# Fitting a minibinder to a DinB-like domain

The site on this DinB-like domain-containing protein mixes aromatic rings, leucines and prolines with histidines and polar loop residues. A binder has to cover the greasy surfaces without stranding the polar groups among them. All structures and binding outcomes here are computed predictions, not assay results.

Target sequence: MQEMETFLRNFSHVPDDKLTWTPAPTAKSALRVAAHTALYYGRFAQMIRDRKLPMPENLTEWLAQRKAEEVAVTSREEVETIFRKGADEVLAALDSLTPEDVASTLESGQGWSMPMTWLMKLPGWHATLHTGQIDFLQTCWGDEEVYVG

Starting minibinder, 80 residues: GAEEMKKSVEIMVEILNVILKTETDKDIIAAINIFLAQAPELLKMLDGGLAETPEFKAKYKENQKAKGKAYFMVVMKDMN

The predicted pose of the binder on its target:
Amino acid sequence: MQEMETFLRNFSHVPDDKLTWTPAPTAKSALRVAAHTALYYGRFAQMIRDRKLPMPENLTEWLAQRKAEEVAVTSREEVETIFRKGADEVLAALDSLTPEDVASTLESGQGWSMPMTWLMKLPGWHATLHTGQIDFLQTCWGDEEVYVG
Amino acid sequence: GAEEMKKSVEIMVEILNVILKTETDKDIIAAINIFLAQAPELLKMLDGGLAETPEFKAKYKENQKAKGKAYFMVVMKDMN
């Protein structure tokens, strides 16, 4: 929860005319970073709730669908709404775990696995990582203030 | 059965070739190419009725590991 609030506070200081600016053609803008981060909270919640890692049958369609969802997020208000909904879902998913679930390892069926304890930490770690990306973008237009972190 | 297994391998070849066309991460490319290099022999063995042999099972297991590594790396890239 605190990692989300830190992200949203930092993101709130991105000027409206910089939301879609990128430092390079291959870099994500602040809006794209924020949309990605917000959407992934709900996706991590789903993984925790279902005790299941992503196992897409068609990887190219899976990637395209996730890109389309990200691009469809066009405003700060949408970002915050998605993020807060996803955070509530993460809390609910965490509350659903038994001690046995917490001790478990999630198998992909594809030869890779992840401990539930690692997955439980991903939402916070992921938000913190992307807060650093927002900070970096702000330095590109001369904003060097640290907005809490 | 063997026919379902053949279709699964063929579909995965198609999917991973699409990804390979635009992928730039050297480690993801390498994982995909390991899978793709193994697939022709697996398909030939399936056509030859060899699905229950120990040799096929070992090669199929290695191919599934190559697939899993490629999937893991692509999924992790999307998460970050």

The binder's first helix lies against target Asn58, Leu59 and Thr60, while its third runs past target Trp112, Trp62 and Leu63 toward Tyr40. Each variant is made from the current lead, initially the starting design, and compared with it.

## 1. I15T

The short version for I15T: likely no change in predicted binding. Binder Ile15, in helix 1, rests against target Asn58, whereas the smaller, more polar threonine meets target Leu59. The trade appears even, and the starting design stays.

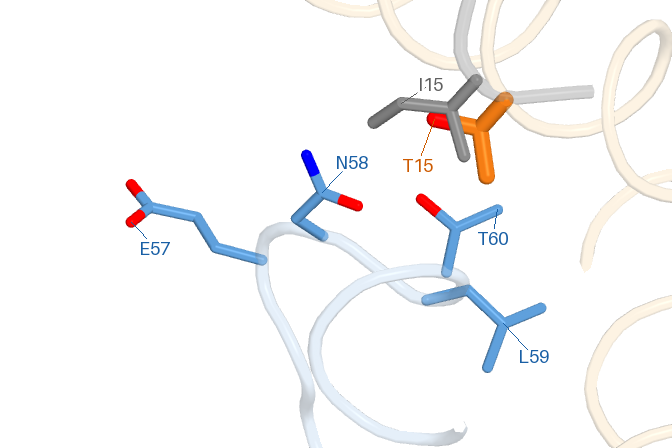
I15T, with the old side chain gray, the new one orange, and target Glu57, Asn58, Leu59 and Thr60 blue. Each close-up shows one of several predicted models, with close polar atoms joined by dashes; the description keeps to bonds found in a majority of the models.

## 2. K69H, Y71Q, D78N, M79R

If these four replacements are applied to helix 3, predicted binding drops sharply. In the current lead, Tyr71 covers target Pro56 and Leu59, Asp78 hydrogen-bonds to target Tyr40, and Met79 nestles against target Tyr40, Phe44 and Met47. The variant has no reliable placement. Arginine may suit that nonpolar pocket poorly, but its effect is not isolated.

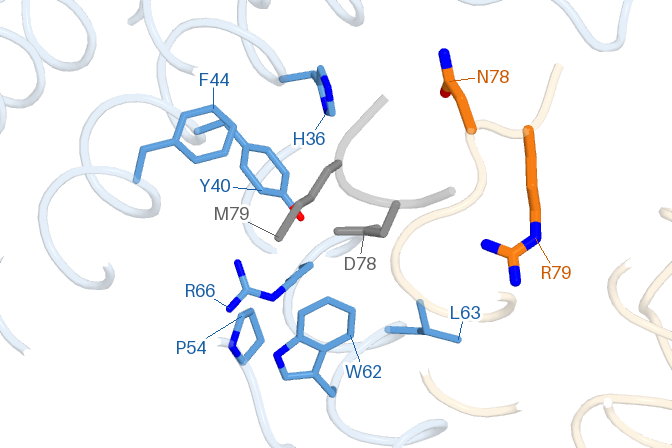
D78N and M79R laid onto the earlier pose, near target His36, Tyr40, Phe44 and Trp62.

## 3. V75M

For the V75M variant, the predicted strength of binding grows. Binder Val75, in helix 3, touches target Pro54 and Trp62; methionine keeps both and also reaches Pro56 and Trp112. Its longer, flexible chain seems to fill the space between these rings, although binder Met79 loses contact with target Met47. This becomes the current lead.

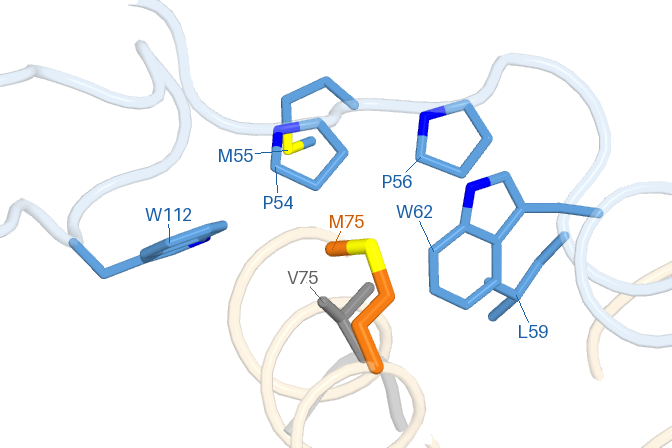
V75M among target Pro54, Pro56, Trp62 and Trp112.

## 4. D78T

Predicted outcome of D78T: a greatly destabilized complex. Binder Asp78, late in helix 3, hydrogen-bonds to target Tyr40 and lies against Trp62 and Leu63. With threonine, no dependable pose emerges. A neutral, branched side chain probably cannot reproduce the carboxylate's hydrogen bond.

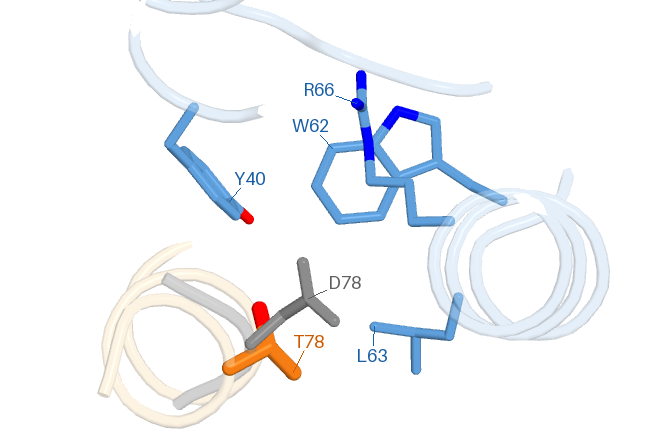
D78T beside target Tyr40, Trp62, Leu63 and Arg66.

## 5. Y71F, D78W, M79W, N80Q

The short version for this set: likely much worse binding, with an uncertain modelled pose. Phenylalanine lacks the hydroxyl of binder Tyr71, which now hydrogen-bonds to the backbone of target Glu57. The binder also loses the Asp78 carboxylate, and two tryptophans may crowd the space around target Tyr40. These effects cannot be separated.

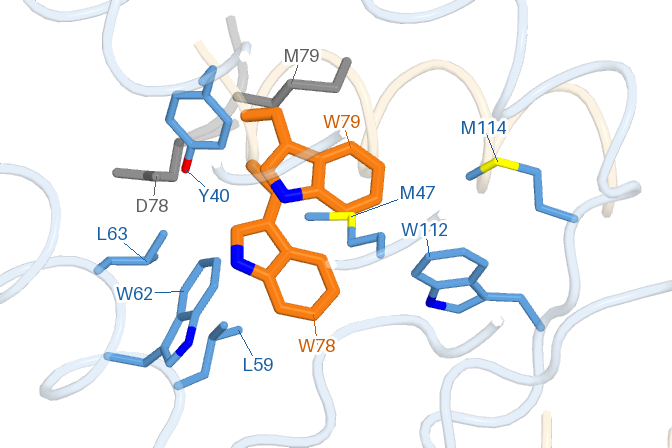
M79W and D78W near target Tyr40, Met47, Trp62 and Trp112.

## 6. V74Y

If V74Y is applied, binding is expected to fall steeply. Binder Val74, in helix 3, sits against target Leu59 and Leu63, a compact aliphatic match. The tyrosine variant cannot be placed with confidence, plausibly because the ring is too large.

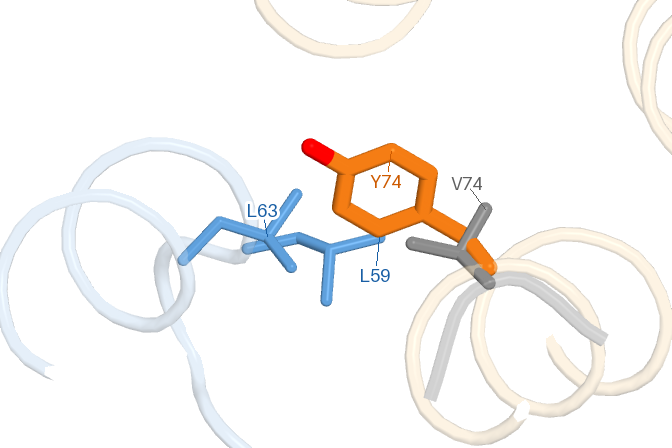
V74Y overlaid on the earlier pose, with target Leu59 and Leu63.

## 7. I15H, V18N, Q64H, M79E

For this variant, computed binding strength shrinks greatly, and its contacts are unresolved. Binder Ile15 and Val18, which cover target Asn58 through Thr60, both turn polar. Glutamate also replaces binder Met79 beside target Tyr40 and Phe44, where burying a charge could be costly, though no single replacement can be blamed.

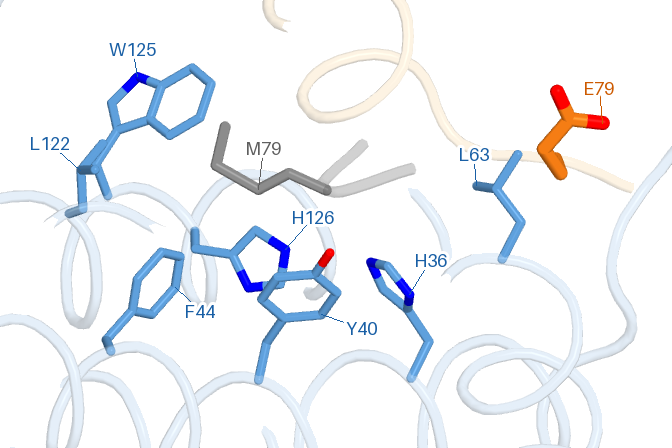
M79E laid onto the earlier pose, among target His36, Tyr40, Phe44 and His126.

## 8. V74D

Modelled outcome of V74D: a far less stable complex, without a trustworthy pose. Aspartate is close in size to binder Val74 but would present a charge to target Leu59 and Leu63. Together with V74Y, this suggests that the position needs to be both small and nonpolar.

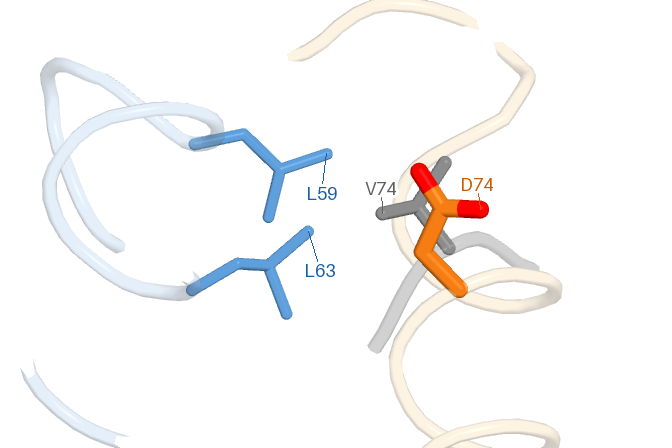
V74D next to target Leu59 and Leu63.

## 9. M75L

The short version for M75L: worse predicted binding. Leucine retains target Pro54, Trp62 and Trp112 but misses Pro56, as valine does. Binder Tyr71 gains a hydrogen bond to that proline's backbone, apparently too little to compensate. Methionine's unbranched reach seems to matter, and it stays.

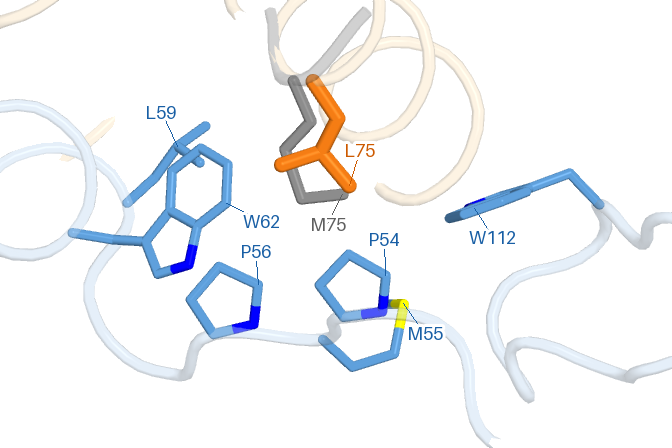
M75L among target Pro54, Pro56, Trp62 and Trp112.

## 10. K67Y, G68S, V74M, D78M

If these replacements are applied, predicted binding goes far down, and no clear pose remains. In the current lead, the Gly68 backbone hydrogen-bonds to target Trp112, an approach that serine might hinder. The variant also enlarges binder Val74 and removes the carboxylate facing target Tyr40, so several causes are plausible.

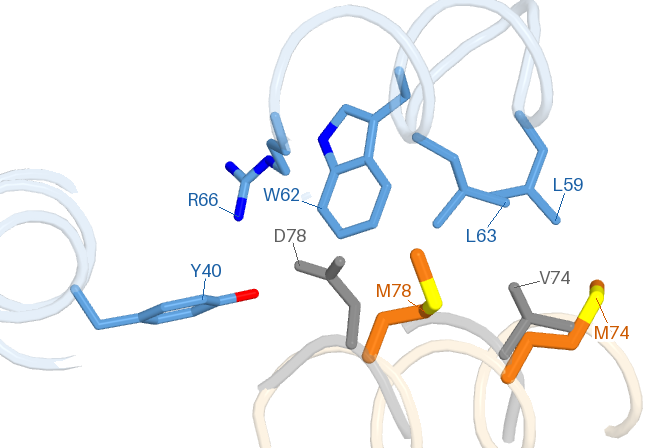
D78M and V74M superimposed on the earlier pose, with target Tyr40, Leu59, Trp62 and Leu63.

## 11. I15Q, V18F, F72W, M79Q

For this combination, expected binding strength shrinks drastically, leaving the arrangement uncertain. Binder Val18 and Phe72, which touch target Thr60 and Trp112 respectively, become bulkier, while binder Ile15 and Met79 become polar. Crowding and lost hydrophobic contact could both contribute.

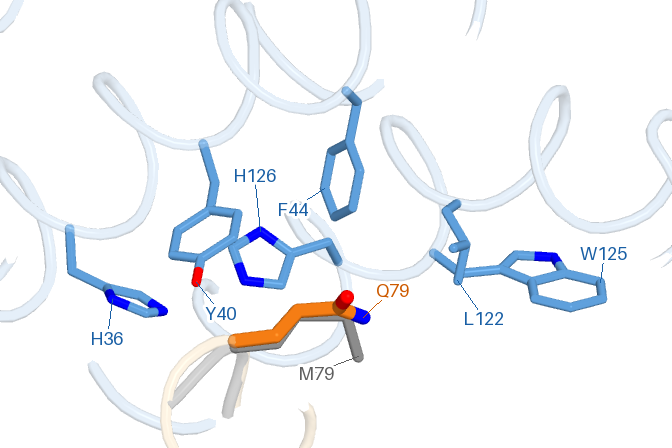
M79Q near target His36, Tyr40, Phe44 and Trp125.

## 12. K67E

Predicted outcome of K67E: severe destabilization of the complex, with no reliable placement. Binder Lys67, in helix 3, only grazes target Gln110, so its contacts do not explain the loss. Reversing the charge may create longer-range repulsion.

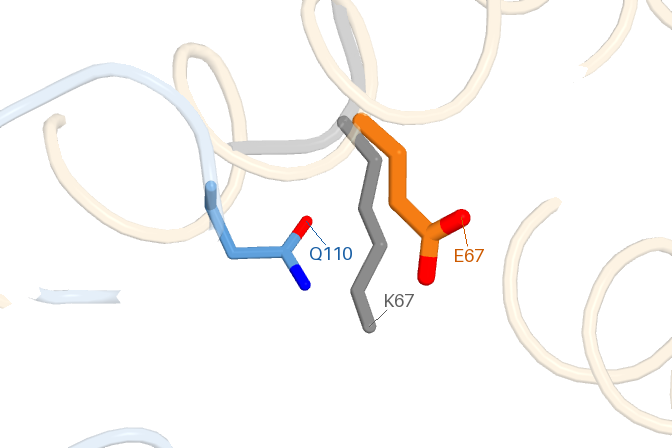
K67E laid onto the earlier pose, beside target Gln110.

## 13. K67V, Y71H, F72I, M79D

The short version for these four: much worse predicted binding and no settled pose. The binder loses the Lys67 charge, alters the ring against target Pro56 and Leu59, and gives up the ring against target Trp112. Aspartate would also bring a charge toward target Phe44. Any of these may matter.

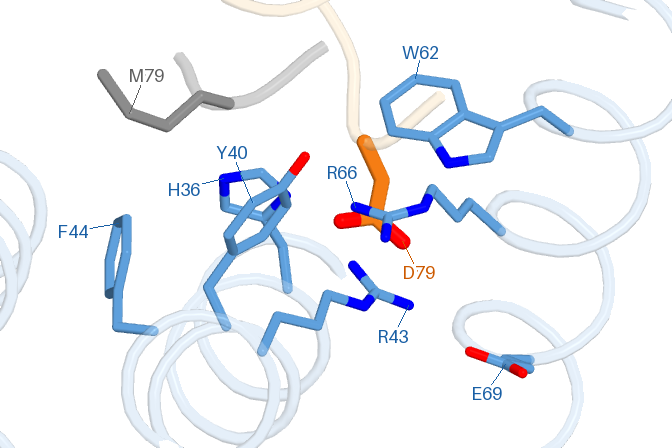
M79D overlaid on the earlier pose, with target His36, Tyr40, Arg43 and Phe44.

## 14. I11L, I15V, V18K, F72M

If this set is applied, binding is predicted to go up. Binder Leu11 reaches target Glu57, where isoleucine has no lasting contact. The other positions keep their partners: Val15 meets target Asn58 and Leu59, Lys18 target Thr60, and Met72 target Trp112. Lysine's methylene groups may stand in for valine. Credit cannot be divided, and all four join V75M in the current lead.

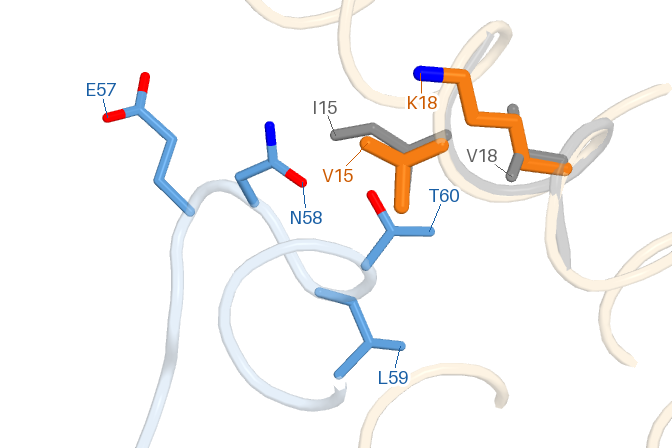
I15V and V18K along target Glu57, Asn58, Leu59 and Thr60.

## 15. M12A

For the M12A variant, modelled binding strength grows greatly. Binder Met12 merely brushes target Glu57, and alanine makes no persistent contact. Its neighbours change, however: binder Leu11 gains target Asn58, and binder Val15 trades target Leu59 for Thr60. Removing bulk may let helix 1 settle more favorably. This becomes the current lead.

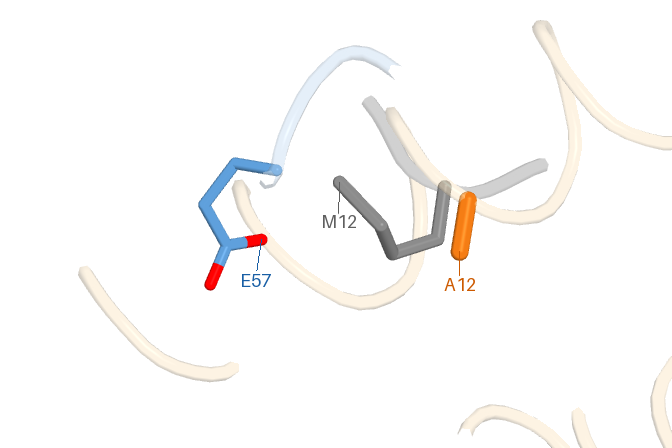
M12A beside target Glu57.

## 16. E14K, G48A, D78E, N80Q

Computed outcome of these replacements: the stability of the complex is about unchanged. Binder positions 14 and 48 make no steady target contact before or after. Binder Glu78 preserves the hydrogen bond to target Tyr40 and the packing against Trp62 and Leu63, adding Arg66. The binder's last residue, previously in glancing contact, gains a backbone hydrogen bond with target His130, and binder Met75 picks up target Leu59. The extra contacts bring no clear advantage, so the current lead stays.

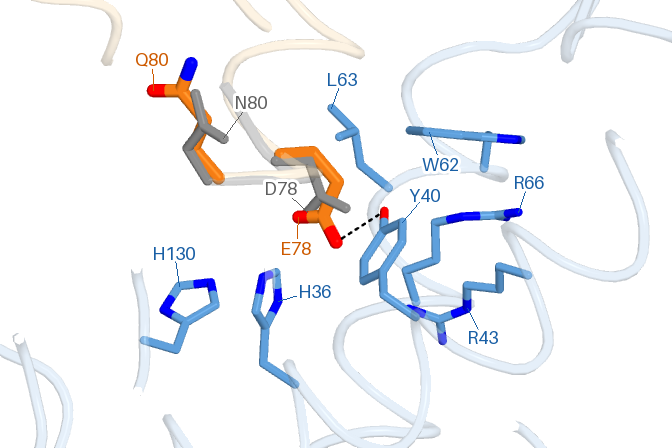
D78E and N80Q near target Tyr40, Trp62, Arg66 and His130.

## The best design and what the target favors

Variant 15 ranks best, with far better predicted binding than the start. It carries I11L, M12A, I15V, V18K, F72M and V75M, and its interface is modelled with confidence.

Final sequence: GAEEMKKSVELAVEVLNKILKTETDKDIIAAINIFLAQAPELLKMLDGGLAETPEFKAKYKENQKAKGKAYMMVMMKDMN

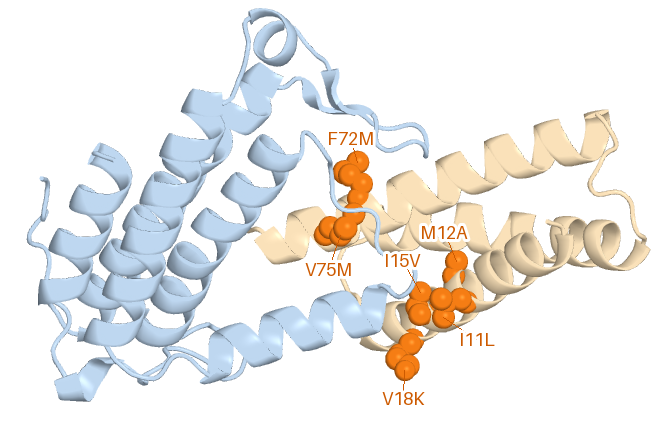
The final complex, with the target pale blue, the binder pale orange, and side chains that differ from the start as orange spheres.

The predictions favor an interface carried by binder helix 3. Position 74 suits a small nonpolar side chain against target Leu59 and Leu63, and position 75 a long, flexible one spanning target Pro54, Pro56, Trp62 and Trp112. Position 78 appears to need a carboxylate for target Tyr40, either aspartate or glutamate. Binder Lys67 forms a salt bridge with target Glu57 in the final model, which may explain the cost of reversing its charge.

Binder Tyr71 and Met79 combine packing with hydrogen bonds and seem worth keeping, although neither is varied alone. Helix 1 is more forgiving, with alanine favored at position 12 and its neighbours covering target Glu57 through Thr60. On the binder, the predictions argue against bulk or negative charge at 74, shorter branched residues at 75, loss of the acid at 78, and an acid at 67.